# Fitting a minibinder to a CheW-like domain

The surface this binder covers, on a bacterial CheW-like domain-containing protein, is a largely hydrophobic patch of strands bordered by loops and short helices. The 66-residue minibinder lays its third and fourth helices across it.

Target sequence: MTSPVWPYVVFRVEGQRYALHLLQVERVISMVAISTLPKTPPVVAGVINYRGSIVPVLDLRPRFGLRHREFGLTDHLLLVRTTRRMLALPVDEVLGVNEISVDNLLTPSAILPGVGYVTGIVALADGLLFIHDLEALLSMDEERRLAEAMDDTDVHE

Starting binder: MKMTREEAKRRIKEESPESASKDLKEGIKYAIKLYADIVKADPDLGMSFHNFIIAAYEVIKERRAQ

Folding the sequences together gives this model.
């Protein structure tokens, strides 16, 4: 009997590896022009039009303790789906899909509830991998503010 | 008061048990517990969980190279 493994999309931001569960990732696309959206929380960099849908773009660099950086043409957008909406996450590059054994995961939420957005950590010889819970990336207040800003845009069409 | 990366590394070097000093998995496991204790004592620490764990990884890698 083998230990469970789960497929994750692995990506890089500022030299550090992160992962999301494969089932939450819709697609990876090249960076495109991001339009500003008024009254969004600071984590929202703007919106893109993806196949006729307006998709918010989240800049998670400050949330990860990274300095803010302007997005470039060589960046990628990771299109992801939460229970609430599709989101676009700018990343430096996508490294591929890796299967990760649950036996190799360190689960910080078991000890430190305040970091529930980090589902797991894998410590490898060539670096760390942080696995995030996509559903926890926005606070309740941030999600509310985003929803209101998205509704205002629809009204002014 | 903000904890700097160097202060985090110093604290990790001082607090790590010998069994976790060069083992990546045990070292990071200990660092998670250490971060929890520090934040409980000082909620205004000013250092993110990610940066603390990265600092711990760097300490362990330095020790493995010696």
């Amino acid at each position: 009997m083998t230990s469970p493994v789960w497929p994750y999309v692995v990506f890089r931001v500022e030299g550090q590896r992160y992962a999301l569960h494969l089932l939450q990732v819709e697609r990876v696309i090249s960076m495109v022009a991001i339009s500003t959206l008024p009254k969004t929380p600071p984590v929202v960099a703007g919106v893109i039009n993806y196949r006729g849908s307006i998709v918010p773009v989240l800049d998670l660099r400050p949330r990860f303790g990274l300095r803010h950086r302007e997005f470039g043409l060589t960046d990628h957008l990771l299109l992801v789906r939460t229970t609430r909406r599709m989101l676009a996450l700018p990343v430096d590059e996508v490294l591929g899909v890796n299967e990760i054994s649950v036996d190799n995961l360190l689960t910080p939420s078991a000890i430190l509830p305040g970091v529930g957005y980090v589902t797991g950590i894998v410590a490898l010889a060539d670096g760390l991998l942080f696995i995030h819970d996509l559903e926890a990336l926005l606070s309740m207040d941030e999600e509310r503010r985003l929803a209101e800003a998205m509704d205002d845009t629809d009204v002014h069409e | 008061m903000k904890m700097t990366r160097e202060e985090a590394k110093r604290r990790i070097k001082e607090e790590s048990p010998e069994s976790a000093s060069k083992d990546l998995k045990e070292g990071i496991k200990y660092a998670i517990k250490l971060y929890a204790d520090i934040v409980k004592a000082d909620p205004d620490l000013g250092m993110s969980f990610h940066n603390f764990i990265i600092a711990a990884y760097e300490v362990i890698k330095e020790r493995r190279a010696q």

Every structure and effect here is predicted, and none is measured. Each candidate mutates the parent sequence, meaning the best binder so far, and its mutations carry forward only if it becomes the new parent.

## Helix 4 and the strand surface

The first candidate is L24M+I54F+Y57F. Binder L24 touches target L124, I54 rests on target Q16 and F130, and Y57 hydrogen-bonds to the target backbone at L124, A125 and G127. Basically, the trio pushes predicted binding downward. M24 shifts to target A123 and F54 adds target L128, but F57 makes no hydrogen bonds. The missing hydroxyl is a plausible cause, though it is not tested alone.

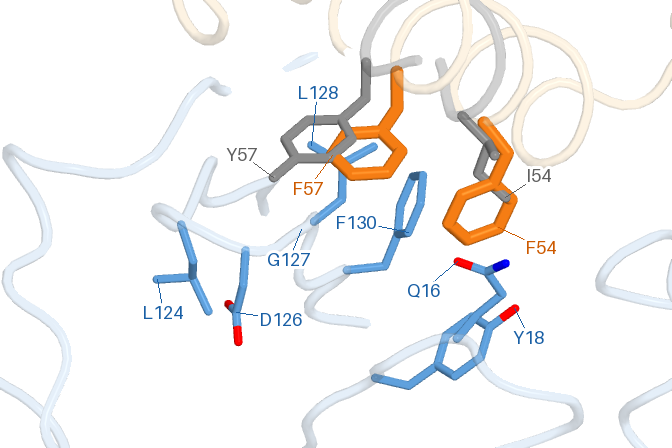
Y57F and I54F near target Q16, L128 and F130, with old side chains gray, new ones orange and target residues blue. Each close-up shows one of several predicted models, with close polar atoms joined by dashes; some don't hold up in repeat predictions, and the text doesn't count them.

K29Q+A36S+I53K changes residues that touch target L106, target L112 and the target's I121/L128/F130 cluster, respectively. Once these mutations are in, the binder is expected to hold far more loosely. No reliable bound arrangement emerges, possibly because lysine brings a charge into that oily cluster.

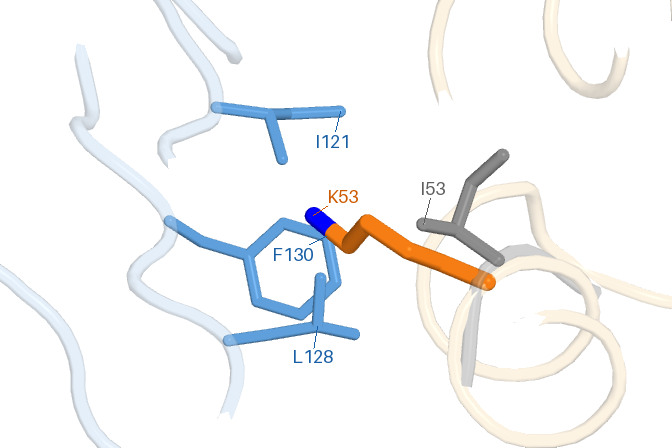
I53K laid onto the parent's pose, beside target I121, L128 and F130.

In S48Q+F49K+Y57F, the Y57 mutation joins changes to S48, which grazes target F64 and G65, and F49, nestled among target P108, L112, V115, V118 and I121. Predicted binding deteriorates sharply. The binder cannot be placed with confidence, and both burying a lysine and removing the hydroxyl are suspects.

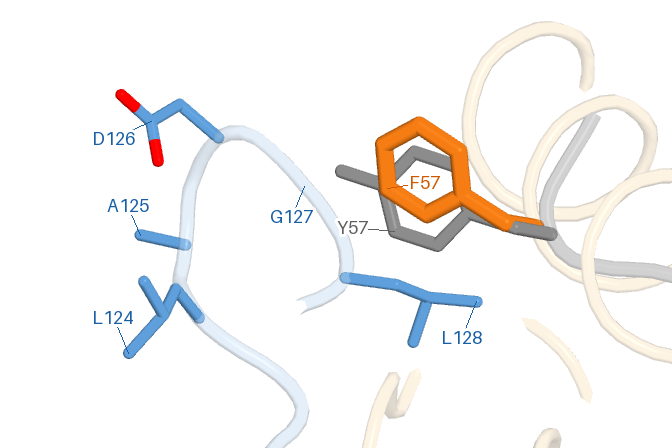
Y57F beside target L124, A125 and G127.

S48H+H50F+I53W alters S48, I53 and H50, which touches target F64, Y117 and F130 and hydrogen-bonds to target H132. The set pushes modelled binding far downward, leaving no trustworthy pose. Phenylalanine cannot make histidine's hydrogen bond, and tryptophan may crowd the strands.

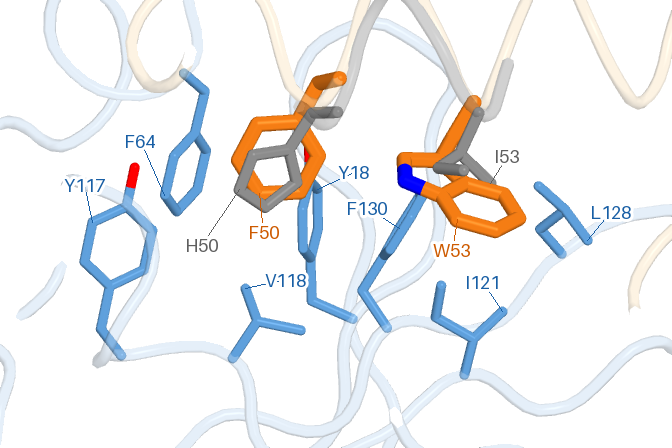
H50F and I53W among target F64, Y117, I121 and F130.

## Helix 3 and its neighbours

K29Y+F49Y puts tyrosines in place of K29, which lies on target L106, and F49, in the target's hydrophobic pocket. With both in place, the binder is predicted to grip far more loosely. Its position becomes uncertain, so contacts cannot show which mutation is responsible.

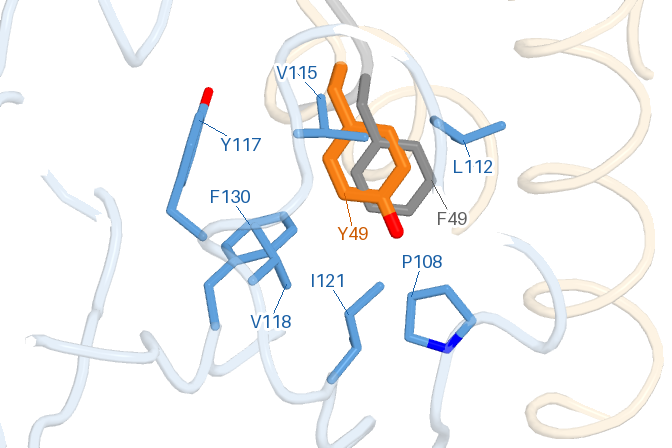
F49Y among target P108, L112, V115 and V118.

A36T enlarges an alanine that sits against target L112. Computed binding deteriorates. T36 keeps that contact, but binder Y35 loses it, F49 leaves target P108, and K25 loses its hydrogen bond to target D103. The branched side chain may nudge the helix out of place.

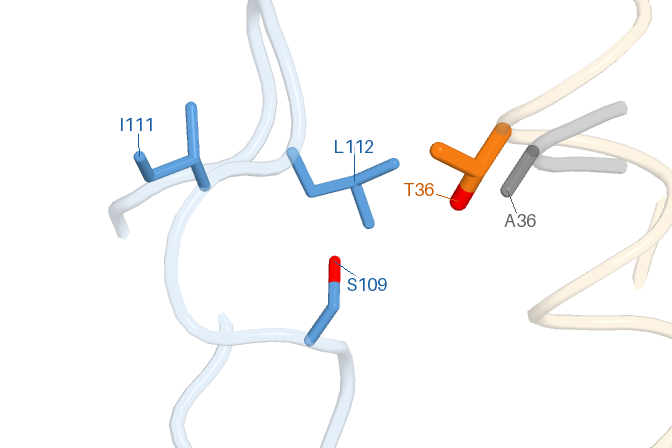
A36T beside target S109, I111 and L112.

K25L+N51Y replaces two residues that hydrogen-bond to the target backbone, K25 at target D103 and N51 at target G65. Basically, the pair drives predicted binding steeply downward. No dependable complex results, and lost hydrogen bonds or the bulk of tyrosine could contribute.

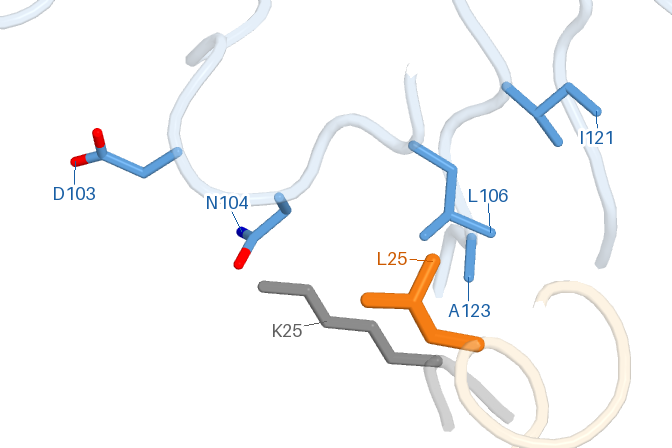
K25L near target D103, N104 and L106.

L24D+K29E+F49Y revisits F49 in its pocket, along with L24 on target L124 and K29 on target L106. Once mutated, the binder is expected to bind about as before, so the parent stays. D24 touches target A123, E29 hydrogen-bonds to target S109, and Y49 keeps target L112, V115 and V118. Tyrosine can therefore fit here, perhaps with the new hydrogen bonds offsetting lost packing.

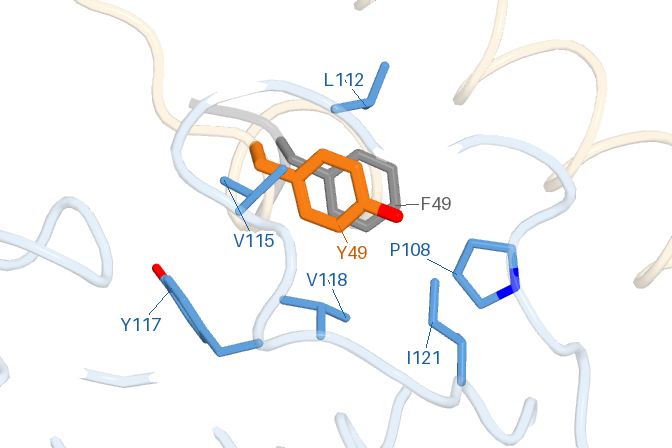
F49Y surrounded by target L112, V115, V118 and I121.

I54L swaps the isoleucine on target Q16 and F130 for its isomer. Predicted binding deteriorates greatly. L54 keeps both partners, yet K25 loses its hydrogen bond to target D103, Y57 loses its bond to target L124, and I53 leaves target L128. Moving the side chain's branch point seems to disturb how the whole binder sits.

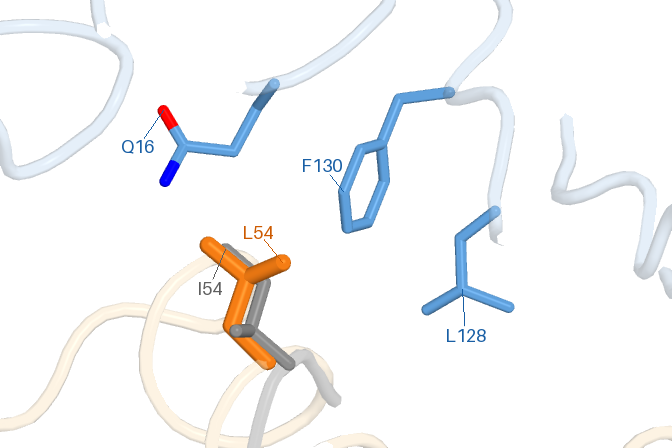
I54L against target Q16, L128 and F130.

K29E+A36V changes the residues lying on target L106 and L112. Together they push computed binding downward. E29 still meets target L106, but V36 only grazes target L112 and P113, while binder Y35 and F49 lose the same contacts as with A36T. Branching at position 36 again looks unwelcome.

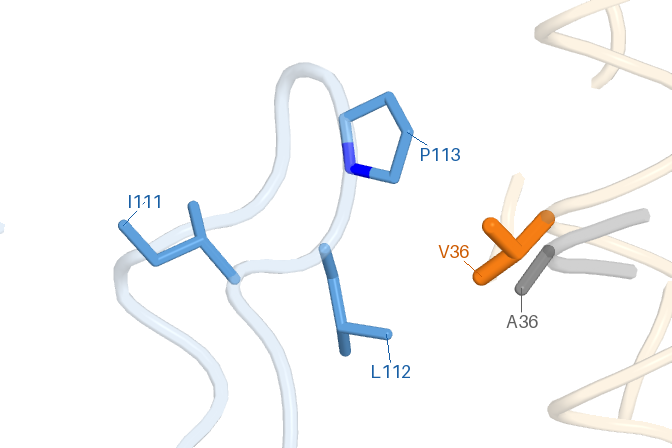
A36V near target I111, L112 and P113.

## Around target F130 and the adjoining turn

I53V trims one carbon from the residue facing target I121, L128 and F130. Once this variant is adopted, the binder is predicted to bind more tightly, and it becomes the parent sequence. V53 touches only target F130, so added contacts do not explain the gain. A smaller hydrophobic residue may let the helix settle with less strain.

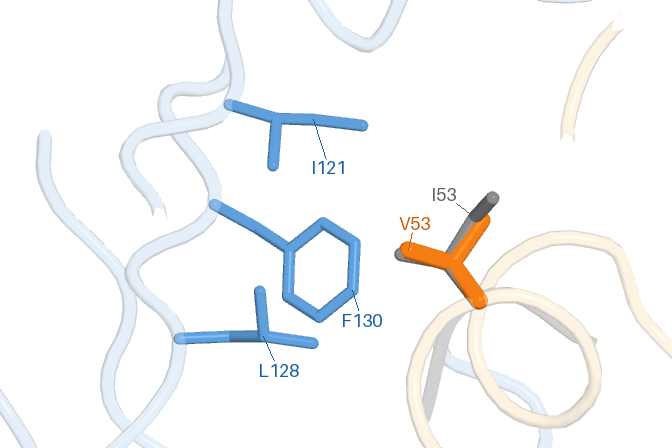
I53V facing target I121, L128 and F130.

Y57R replaces the tyrosine that lies on target G127 and L128 and bonds to the backbone of that turn. Modelled binding deteriorates severely. R57 preserves the packing but none of the hydrogen bonds, suggesting that the turn needs a precisely placed hydroxyl, which flexible arginine cannot imitate.

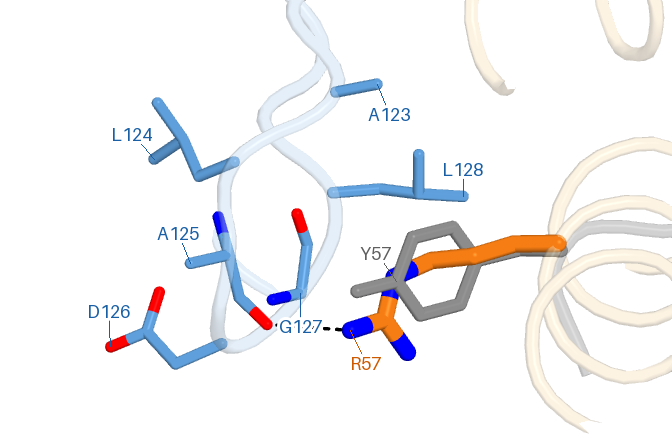
Y57R along target residues A123 to L128.

## The binder's loop and the interface rim

M47I+N51V pairs a mutation at M47, which has no lasting target contact, with one at N51, bonded to target G65. Basically, it pushes predicted binding upward, and both mutations enter the parent sequence. I47 stays clear, V51 merely brushes target F64, G65 and L66, and binder S48 gains a hydrogen bond to the backbone of target F64. The loop may sit better, though neither mutation can be credited alone.

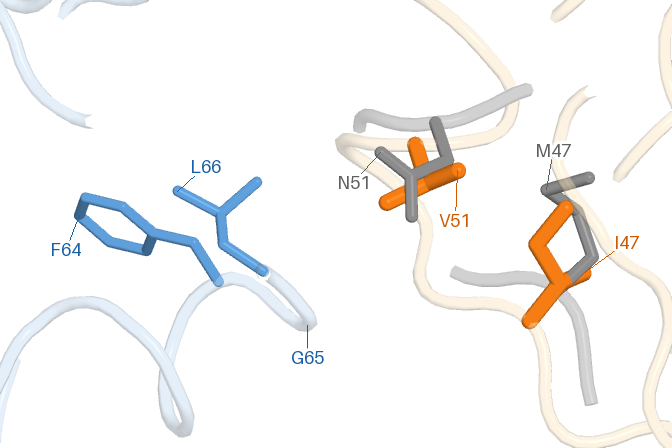
N51V and M47I with target F64, G65 and L66.

In K33R+L45I+K61M, K33 starts on target I111, L45 has no steady partner, and K61 bonds to the backbone of target A125. With all three changed, the binder is expected to hold more tightly, making this the new parent. R33 keeps target I111, I45 stays clear, and M61 only skims target A125. These contacts do not account for the gain.

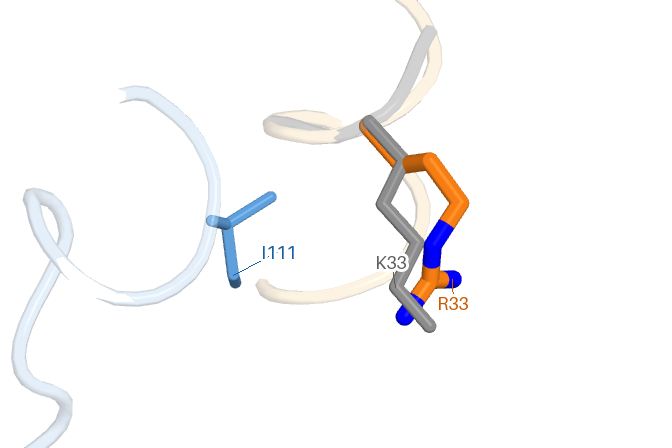
K33R beside target I111.

D42N removes a charge from a loop residue with no stable target contact. Predicted binding remains comparable, and the parent stays. N42 also finds no partner, which probably explains the indifference.

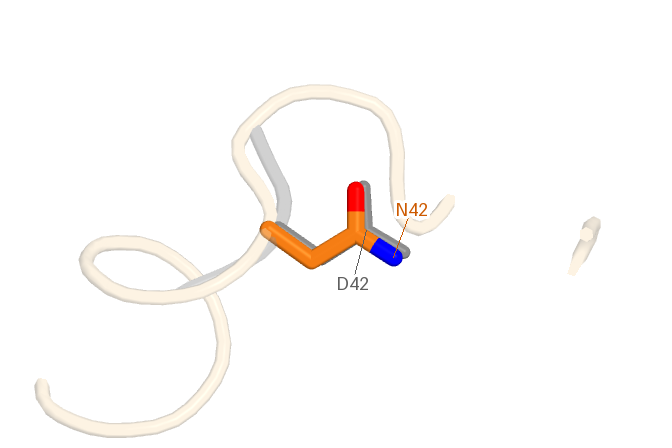
D42N, with no target residue close enough to draw.

S48N lengthens the serine now bonded to target F64. The mutation pushes computed binding downward. N48 bonds instead to the backbone of target R63 and touches target G65, while binder H50 loses its packing against target H132. Serine's short reach appears to suit this gap.

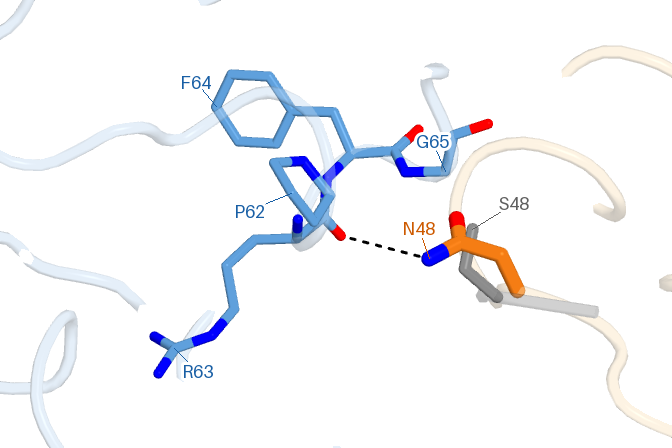
S48N near target R63, F64 and G65.

D42N+I60L changes two residues without steady target contacts. With both mutations, the binder is predicted to bind much as before, and neither is kept. Both still sit clear of the target, a likely reason, although K25 loses its bond to target D103.

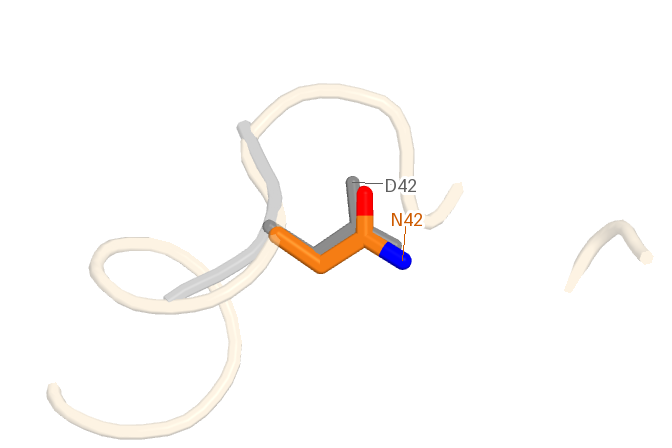
D42N in this pair, with no target residue within drawing range.

K2E+I54L+Y57L alters K2, which has no regular target partner, I54 on target Q16 and F130, and Y57 at the target's turn. Modelled binding deteriorates drastically, with no convincing pose. That fits the earlier cost of I54L alone and leucine's lack of a hydroxyl.

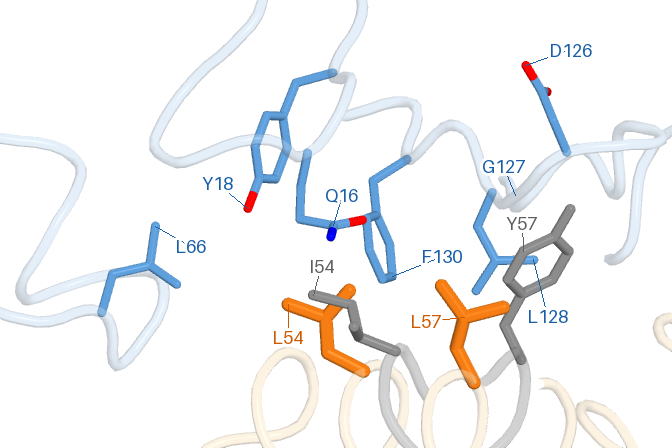
Y57L and I54L near target Q16, G127, L128 and F130.

## What this surface asks of a binder

The best design carries K33R+L45I+M47I+N51V+I53V+K61M. It is predicted to bind far better than the start, through a confidently modelled interface.

Final binder: MKMTREEAKRRIKEESPESASKDLKEGIKYAIRLYADIVKADPDIGISFHVFVIAAYEVIMERRAQ

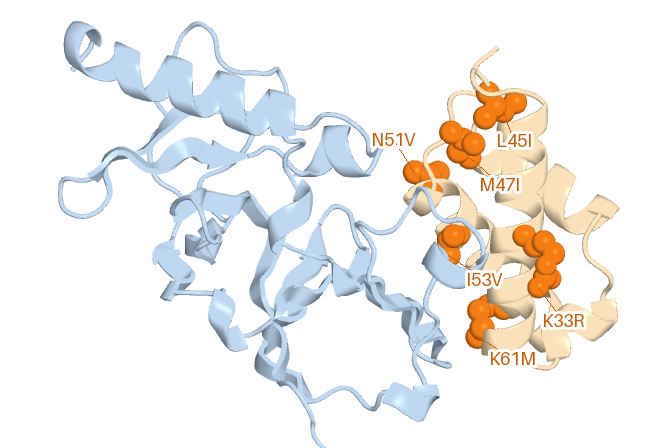
The final complex, with the target pale blue, the binder pale orange and side chains that differ from the start as orange spheres.

The predictions favor a hydrophobic core with well-placed polar anchors. Binder I28, I32, Y35 and a small A36 cover target L106, P108, I111 and L112, while aromatic F49 fills the neighbouring pocket. Against target F130, a compact valine is preferred at binder position 53 and isoleucine at 54. The anchors are Y57 to the target's turn, H50 to target H132, S48 to target F64 and K25 to target D103, though H50 and K25 are never changed alone. The hydrogen bonds from binder positions 51 and 61 appear dispensable.

The predictions disfavor branching at binder position 36, asparagine at 48, leucine at 54 and loss of the tyrosine at 57. Less certainly, because the evidence comes from combined mutations, they also argue against charge at 49 or 53 and extra bulk at 53.